Nanobody replacements against a STY4534 family ICE replication protein

The binder covers a patch of strands on the target, a STY4534 family ICE replication protein from Gammaproteobacteria. Aromatic side chains line this patch, and loops bearing charged residues flank it. All structures and binding outcomes here come from computational prediction, not experiment.

Target sequence, possibly one domain of the protein: MKNQQTQKTYFNLHTTGIGYLNDIREVTPKKGNAFIACRIAALVGDSNDPEYRFFDCNIAGTDTEKLIKRCEPAVKDEKKVLISFVMADLWFDTFTYASDNKYHKKGETGVSLKGRLIRIKSIKIDGELKYSEKAESNNPTE

Starting nanobody: QVQLQESGGGLVQAGGSLRLSCAASGNISSIYQIGWYRQAPGKEREFVAAIFKDGNERYADSVKGRFTISRDNAKNTVYLQMNSLKPEDTAVYYCASDWGEYWGQGTQVTVSS

The predicted pose of the binder on its target:
């Protein structure tokens, strides 16, 4: 019997980190449903001298979206919102600057690092812990 | 460690302009955000404007269109250009890095009617 196995498995390409949450916005494409997006300034390197990697994320999942929406007032009020996160897939897009600005010239190529924000593990606002997952969750897989 | 020093405050007539400077020194590569805040007598310190490492700028609603934040990376200095000043802009102006991890000493801005 059988069967040639057509394996229906999925690989998880996940990136985890800690970063500042910014630019929570609803995106309304020309066609299709609105979705929530944000920007994460992920901390990289030595904690005493960090560097930053910027990611433009769409929000995946109802629970993650609720947490992001709860952060929106703090981000709008220019508070320090720090999250521990999991992004999926990680890709990039390129674009061309349409006009001069202080830091880039018209015609210059920009790069946008992208990910799907699938999980928030903790939220601190102005140094206060506002949300944390349980460390020993019985939920499956990440 | 980051050190911040403001300059450029003073007395100005309503409708006038001032440019504040915030010179940064120390471990400046670690700074993600530099912001200007102000505190009038008897009031809480409030956000004015910020510039982020990626070049984004944010402004309080009360100053949009009148104030412009900018950066000169060669001088490690952030500027706040304040135009169309009003008496209600009178305050001590502070620059701070990373939402107040490090603060300058403040510079007085007084706008007379």
């Amino acid at each position: 019997m059988k069967n040639q196995q057509t394996q229906k498995t999925y690989f998880n390409l996940h990136t985890t980190g800690i970063g500042y949450l910014n630019d929570i916005r609803e995106v309304t494409p020309k066609k299709g449903n609105a979705f929530i997006a944000c920007r994460i300034a992920a901390l990289v390197g030595d904690s005493n001298d960090p560097e930053y990697r910027f990611f433009d994320c769409n929000i995946a999942g109802t629970d993650t979206e609720k947490l992001i929406k709860r952060c929106e007032p703090a981000v709008k009020d220019e508070k320090k919102v720090l999250i521990s996160f999991v992004m999926a897939d990680l890709w990039f897009d390129t674009f061309t600057y349409a006009s001069d600005n202080k830091y880039h010239k018209k015609g210059e190529t920009g790069v946008s690092l992208k990910g799907r924000l699938i999980r928030i593990k903790s939220i601190k606002i102005d140094g206060e812990l506002k949300y944390s997952e349980k460390a020993e969750s019985n939920n499956p897989t990440e | 460690q980051v050190q911040l020093q403001e300059s450029g405050g003073g007395l100005v007539q309503a409708g006038g302009s001032l440019r504040l400077s915030c010179a940064a020194s120390g471990n400046i590569s670690s700074i993600y955000q530099i912001g200007w805040y102000r505190q009038a007598p008897g009031k809480e310190r409030e956000f004015v404007a910020a510039i982020f490492k990626d070049g984004n700028e944010r402004y309080a609603d009360s100053v949009k269109g009148r104030f412009t934040i900018s950066r000169d990376n060669a001088k490690n200095t952030v500027y706040l250009q304040m135009n169309s000043l009003k008496p209600e802009d009178t305050a001590v102006y502070y620059c701070a890095s990373d939402w107040g991890e490090y603060w300058g000493q403040g510079t007085q801005v007084t706008v007379s009617s």

Numbering runs sequentially along each chain, without an antibody scheme. Replacements are always in the binder, and each round is compared with the baseline, the best design so far.

1. The first round pairs S30N in CDR1 with D98I in CDR3. Binder S30 lies against target D49 and P50, its backbone hydrogen-bonded to target Y52, while binder D98 only grazes target Y52 and K80. The variant is a poorer predicted binder. It has no reliable pose, so its contacts cannot tell us why.

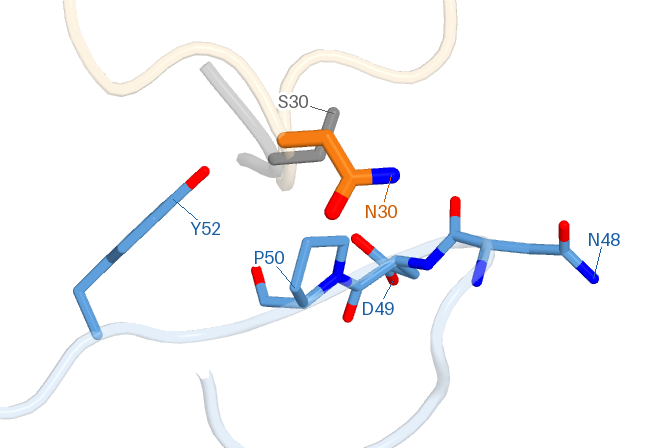
S30N, laid onto the baseline pose near target N48, D49, P50 and Y52, with the old side chain gray, the new one orange and target residues blue. Dashes in these pictures mark polar contacts in a single prediction; the description keeps to bonds found in a majority of the models.

2. Next comes D54R/D98Y. Binder D54, in CDR2, forms a salt bridge with target R39 and rests on target F54; D98 is again at the margin. The pair is predicted to weaken binding, and the pose is uncertain. Placing an arginine opposite target R39 could turn attraction into repulsion, though D98Y may also contribute.

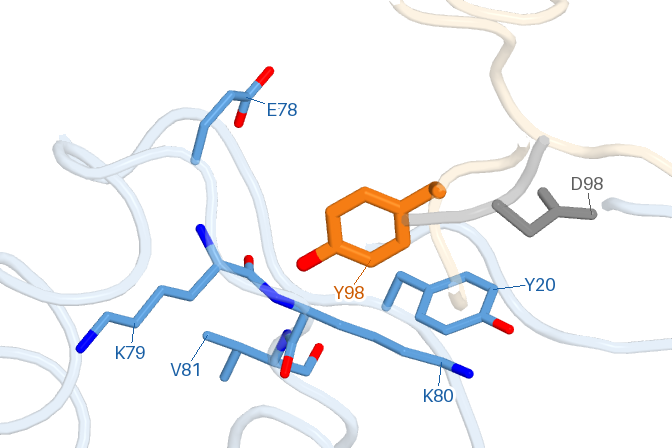
D98Y, laid onto the baseline pose near target Y20, E78, K79 and K80.

3. I31L/K53T alters both neighbours of target Y52: I31 in CDR1 brushes it, and K53 in CDR2 packs against it. The modelled interface deteriorates, leaving no dependable pose. Threonine may be too short to stand in for lysine's long hydrocarbon stem.

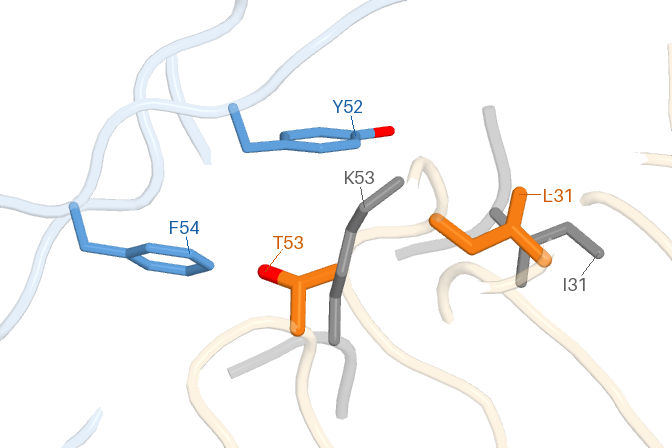
K53T and I31L beside target Y52 and F54.

4. Y32V/N56D involves a central CDR1 residue. Binder Y32 sits on target Y20, A41, Y52 and F54 and hydrogen-bonds to target N22, whereas N56 in CDR2 hardly reaches target D23. The result is a poorer predicted binder that cannot be placed with confidence. Either the loss of the ring or a new acid near target D23 could be responsible.

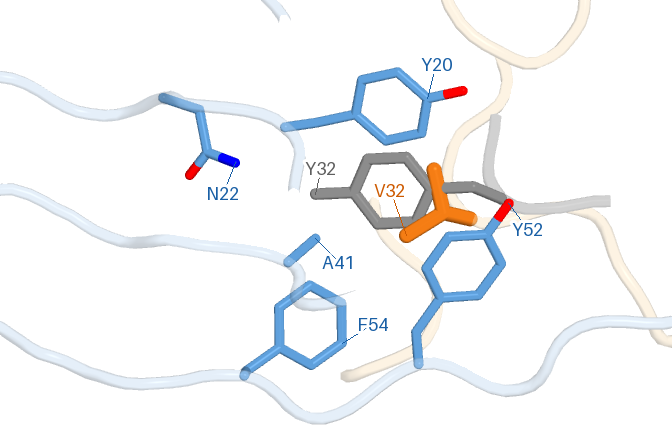
Y32V among target Y20, N22, A41, Y52 and F54.

5. S29G/S30T replaces adjacent CDR1 serines. Binder S29 hydrogen-bonds to target D49, and S30 touches target D49, P50 and Y52. Predicted binding weakens, with no trustworthy pose. Glycine cannot supply the side-chain hydrogen bond and may also loosen the loop.

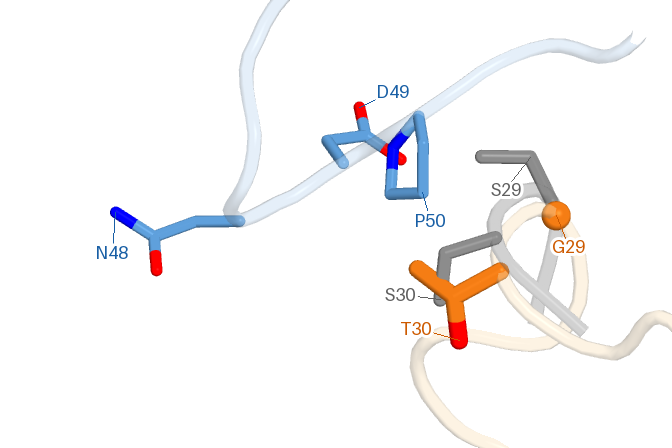
S30T and S29G near target N48, D49 and P50.

6. In S30L/G55V, the serine lying on target D49 and P50 is replaced along with a CDR2 glycine that has no lasting target contact. The modelled interface deteriorates and the pose is unresolved. Leucine may suit the polar loop poorly, or valine may strain a turn that relies on glycine's flexibility.

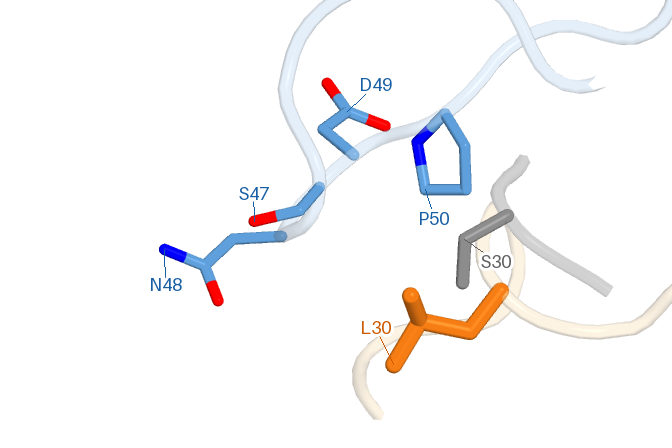
S30L near target S47, N48, D49 and P50.

7. N27L/S30L combines the same leucine with a second CDR1 replacement. Binder N27 hydrogen-bonds to target D49 and the backbone of target N48, close to where S30 rests. This variant is a poorer predicted binder, again without a settled pose. Leucine cannot make the asparagine's hydrogen bonds, a plausible cost beside an acidic loop.

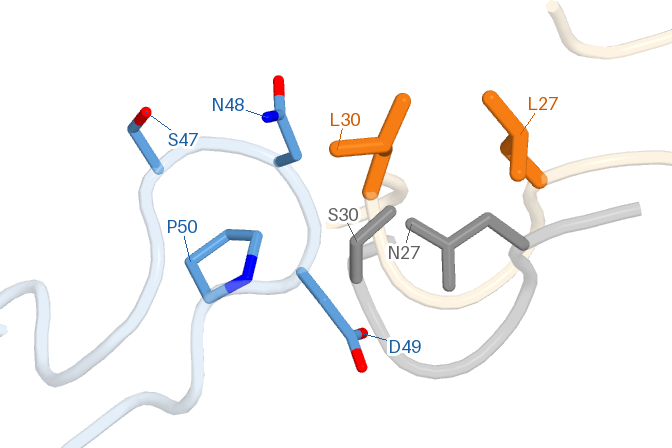
S30L and N27L near target S47, N48, D49 and P50.

8. S29R/S30R returns to the two serines that touch target D49. The pair is predicted to strengthen binding and becomes the baseline. Binder R29 forms a salt bridge with target D49, while R30 lies on target P50 and keeps the backbone hydrogen bond to target Y52. Charge pairing probably helps, although the two arginines are not tested separately.

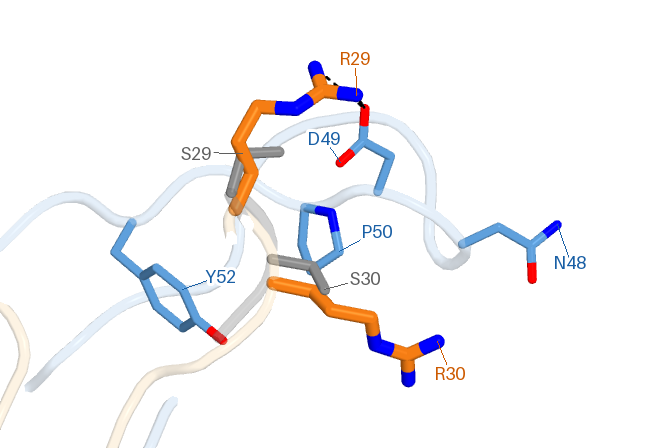
S30R and S29R near target N48, D49, P50 and Y52.

9. R29N/D54K replaces the binder's salt-bridge partners for target D49 and R39, respectively. The variant is a far poorer predicted binder, with no credible pose. Neither bridge is chemically possible any longer, and lysine, like the arginine in round 2, may repel target R39.

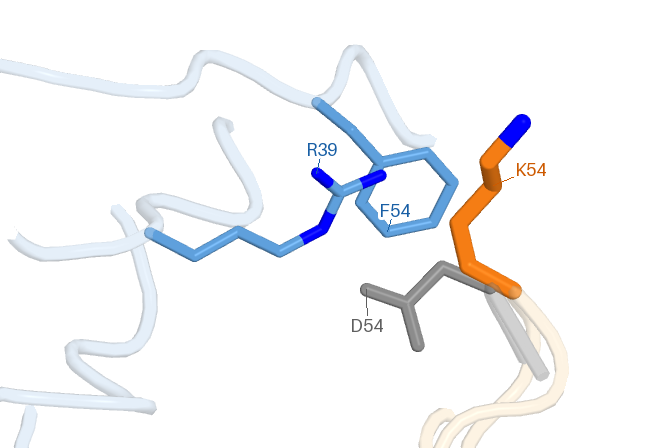
D54K, laid onto the baseline pose near target R39 and F54.

10. Y32F/K53H addresses the aromatic patch. In this baseline, binder Y32 rests on target Y20, A41, Y52 and F54, and binder K53 on the last two. The modelled interface deteriorates sharply. No firm pose emerges, so the contacts do not explain whether the lost hydroxyl or the shorter, mostly neutral histidine matters more.

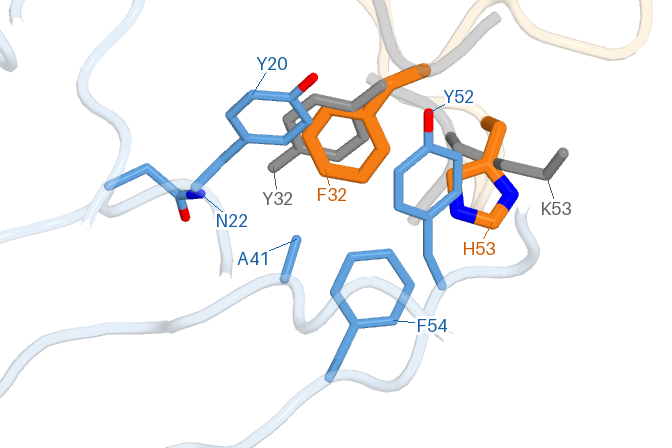
Y32F and K53H near target Y20, N22, A41, Y52 and F54.

11. Y32I/W99Y replaces two rings that share target Y20. Binder Y32 lies on the aromatic patch, while W99 in CDR3 also packs against target E78, K79 and K80 and hydrogen-bonds to E78. Together they are predicted to strengthen binding greatly, and both are carried forward. Binder I32 still touches target Y20, Y52 and F54; Y99 retains the tryptophan's packing partners but hydrogen-bonds to target N22 instead. In the framework, binder Y37 gains a hydrogen bond to the backbone of target E78, and F47 reaches target D77. Some contacts are lost, including the bond from binder N27 to target N48. The smaller side chains may let the nanobody settle closer on the E78 side.

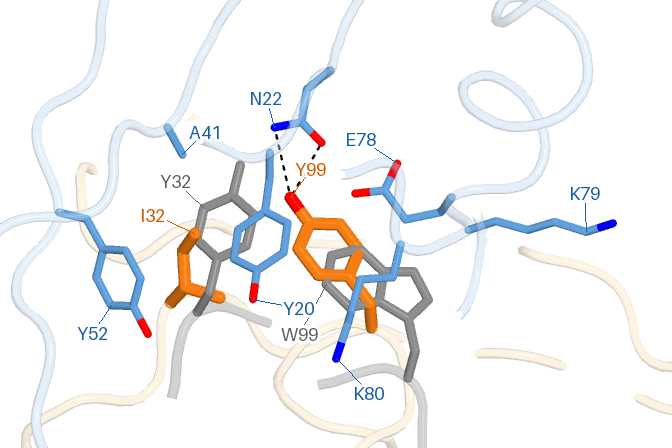
W99Y and Y32I near target Y20, N22, Y52, E78, K79 and K80.

12. Now consider Q33E/I51L. Q33 in CDR1 hydrogen-bonds to target E78, and I51 in CDR2 just skims target Y103. Predicted binding becomes much weaker. Binder E33 puts a negative charge close to target E78, and L51 has no steady contact. The salt bridges from binder R29 to target D49 and binder D61 to target K76 also disappear. Repulsion between the glutamates is the likeliest cause.

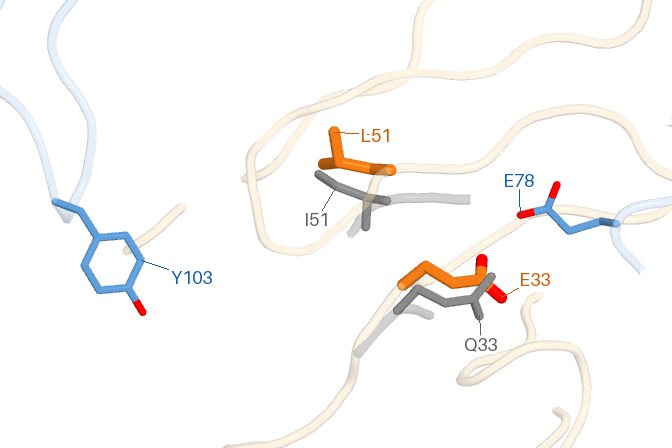
Q33E and I51L with target E78 and Y103.

13. I32V/F52Y removes a methyl group at one position and adds a hydroxyl at another. Binder I32 touches target Y20, Y52 and F54, and binder F52, in CDR2, touches target N22 and F54. This is a better predicted binder and the new baseline. V32 keeps the isoleucine's partners, while binder Y52 adds packing on target E78 and hydrogen bonds to target N22 and E78. Binder Y99 gives up its bond to N22, and K53 gains contact with target F54. The hydroxyl plausibly helps by bridging polar neighbours. Valine also appears in round 4, so its effect probably depends on the accompanying residues.

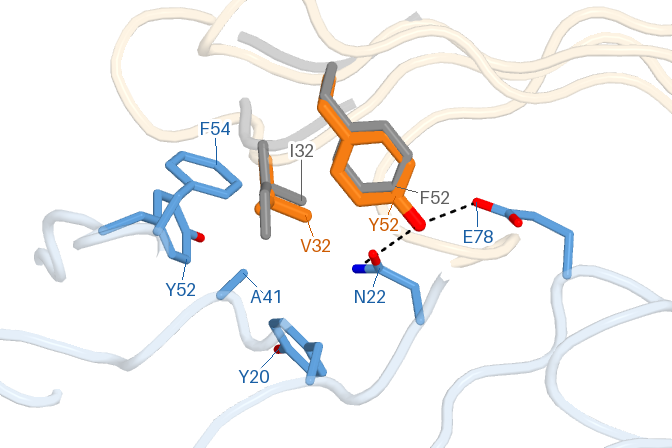
I32V and F52Y near target Y20, N22, Y52, F54 and E78.

14. V32M/N56E replaces the valine on the target's aromatic patch and an asparagine that now rests on target R39. The modelled interface deteriorates markedly. Binder M32 and E56 keep the same partners, with no salt bridge from E56 to R39. Binder R58 gains a hydrogen bond to the backbone of target N22, but R30 loses its backbone bond to target Y52, and K53 leaves target F54. The longer methionine may displace the loops, though an acid at binder position 56 also accompanies the loss in round 4.

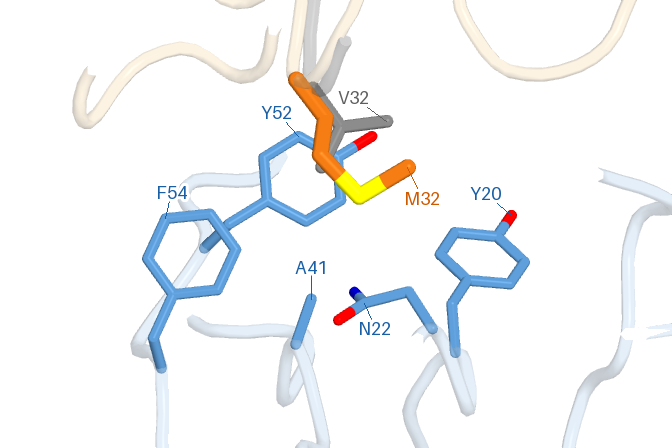
V32M among target Y20, N22, A41, Y52 and F54.

15. R30K/Y99W alters both flanks. Binder R30 lies on target P50 with a backbone bond to target Y52, and Y99 packs against target Y20, E78, K79 and K80. The pair is predicted to weaken binding substantially. Binder K30 forms salt bridges with target D49 and E51 in place of the arginine's contacts, and W99 misses target K79. Binder V32 also leaves target Y20, and K53 leaves target F54. The new bridges apparently cannot offset poorer central packing, which may reflect tryptophan's bulk.

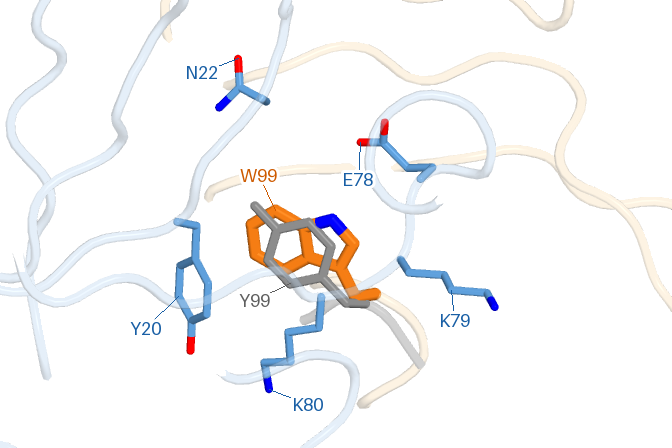
Y99W near target Y20, N22, E78, K79 and K80.

The best design comes from round 13 and carries S29R/S30R/Y32V/F52Y/W99Y. It is a far better predicted binder than the start, with a confidently modelled interface.

Final nanobody: QVQLQESGGGLVQAGGSLRLSCAASGNIRRIVQIGWYRQAPGKEREFVAAIYKDGNERYADSVKGRFTISRDNAKNTVYLQMNSLKPEDTAVYYCASDYGEYWGQGTQVTVSS

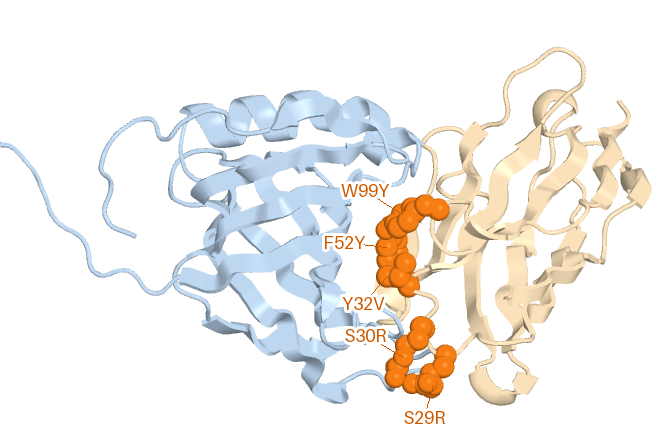
The final complex, with the target pale blue, the binder pale orange and side chains that differ from the start as orange spheres.

Because every replacement is tested in a pair, the preferences at single positions remain inferences. At the centre, the predictions favor a compact, branched hydrophobic residue at binder position 32 against target Y20, Y52 and F54, together with tyrosine at binder position 99 along target Y20 and E78 to K80. Target E78 is a hub for polar contacts, with hydrogen bonds from binder Q33, Y37 and Y52 and a salt bridge from binder R58.

Around this centre, the predictions favor complementary charges: binder R29 opposite target D49, binder D54 opposite target R39, and binder D61 opposite target K76. They also favor arginine at binder position 30, lying on target P50, and keeping binder K53 against target F54. They argue against an acid at binder position 33, a positive charge at 54 and a return to tryptophan at 99. More tentatively, they discourage methionine at 32, acids at 56 and leucines facing the target's D49 loop.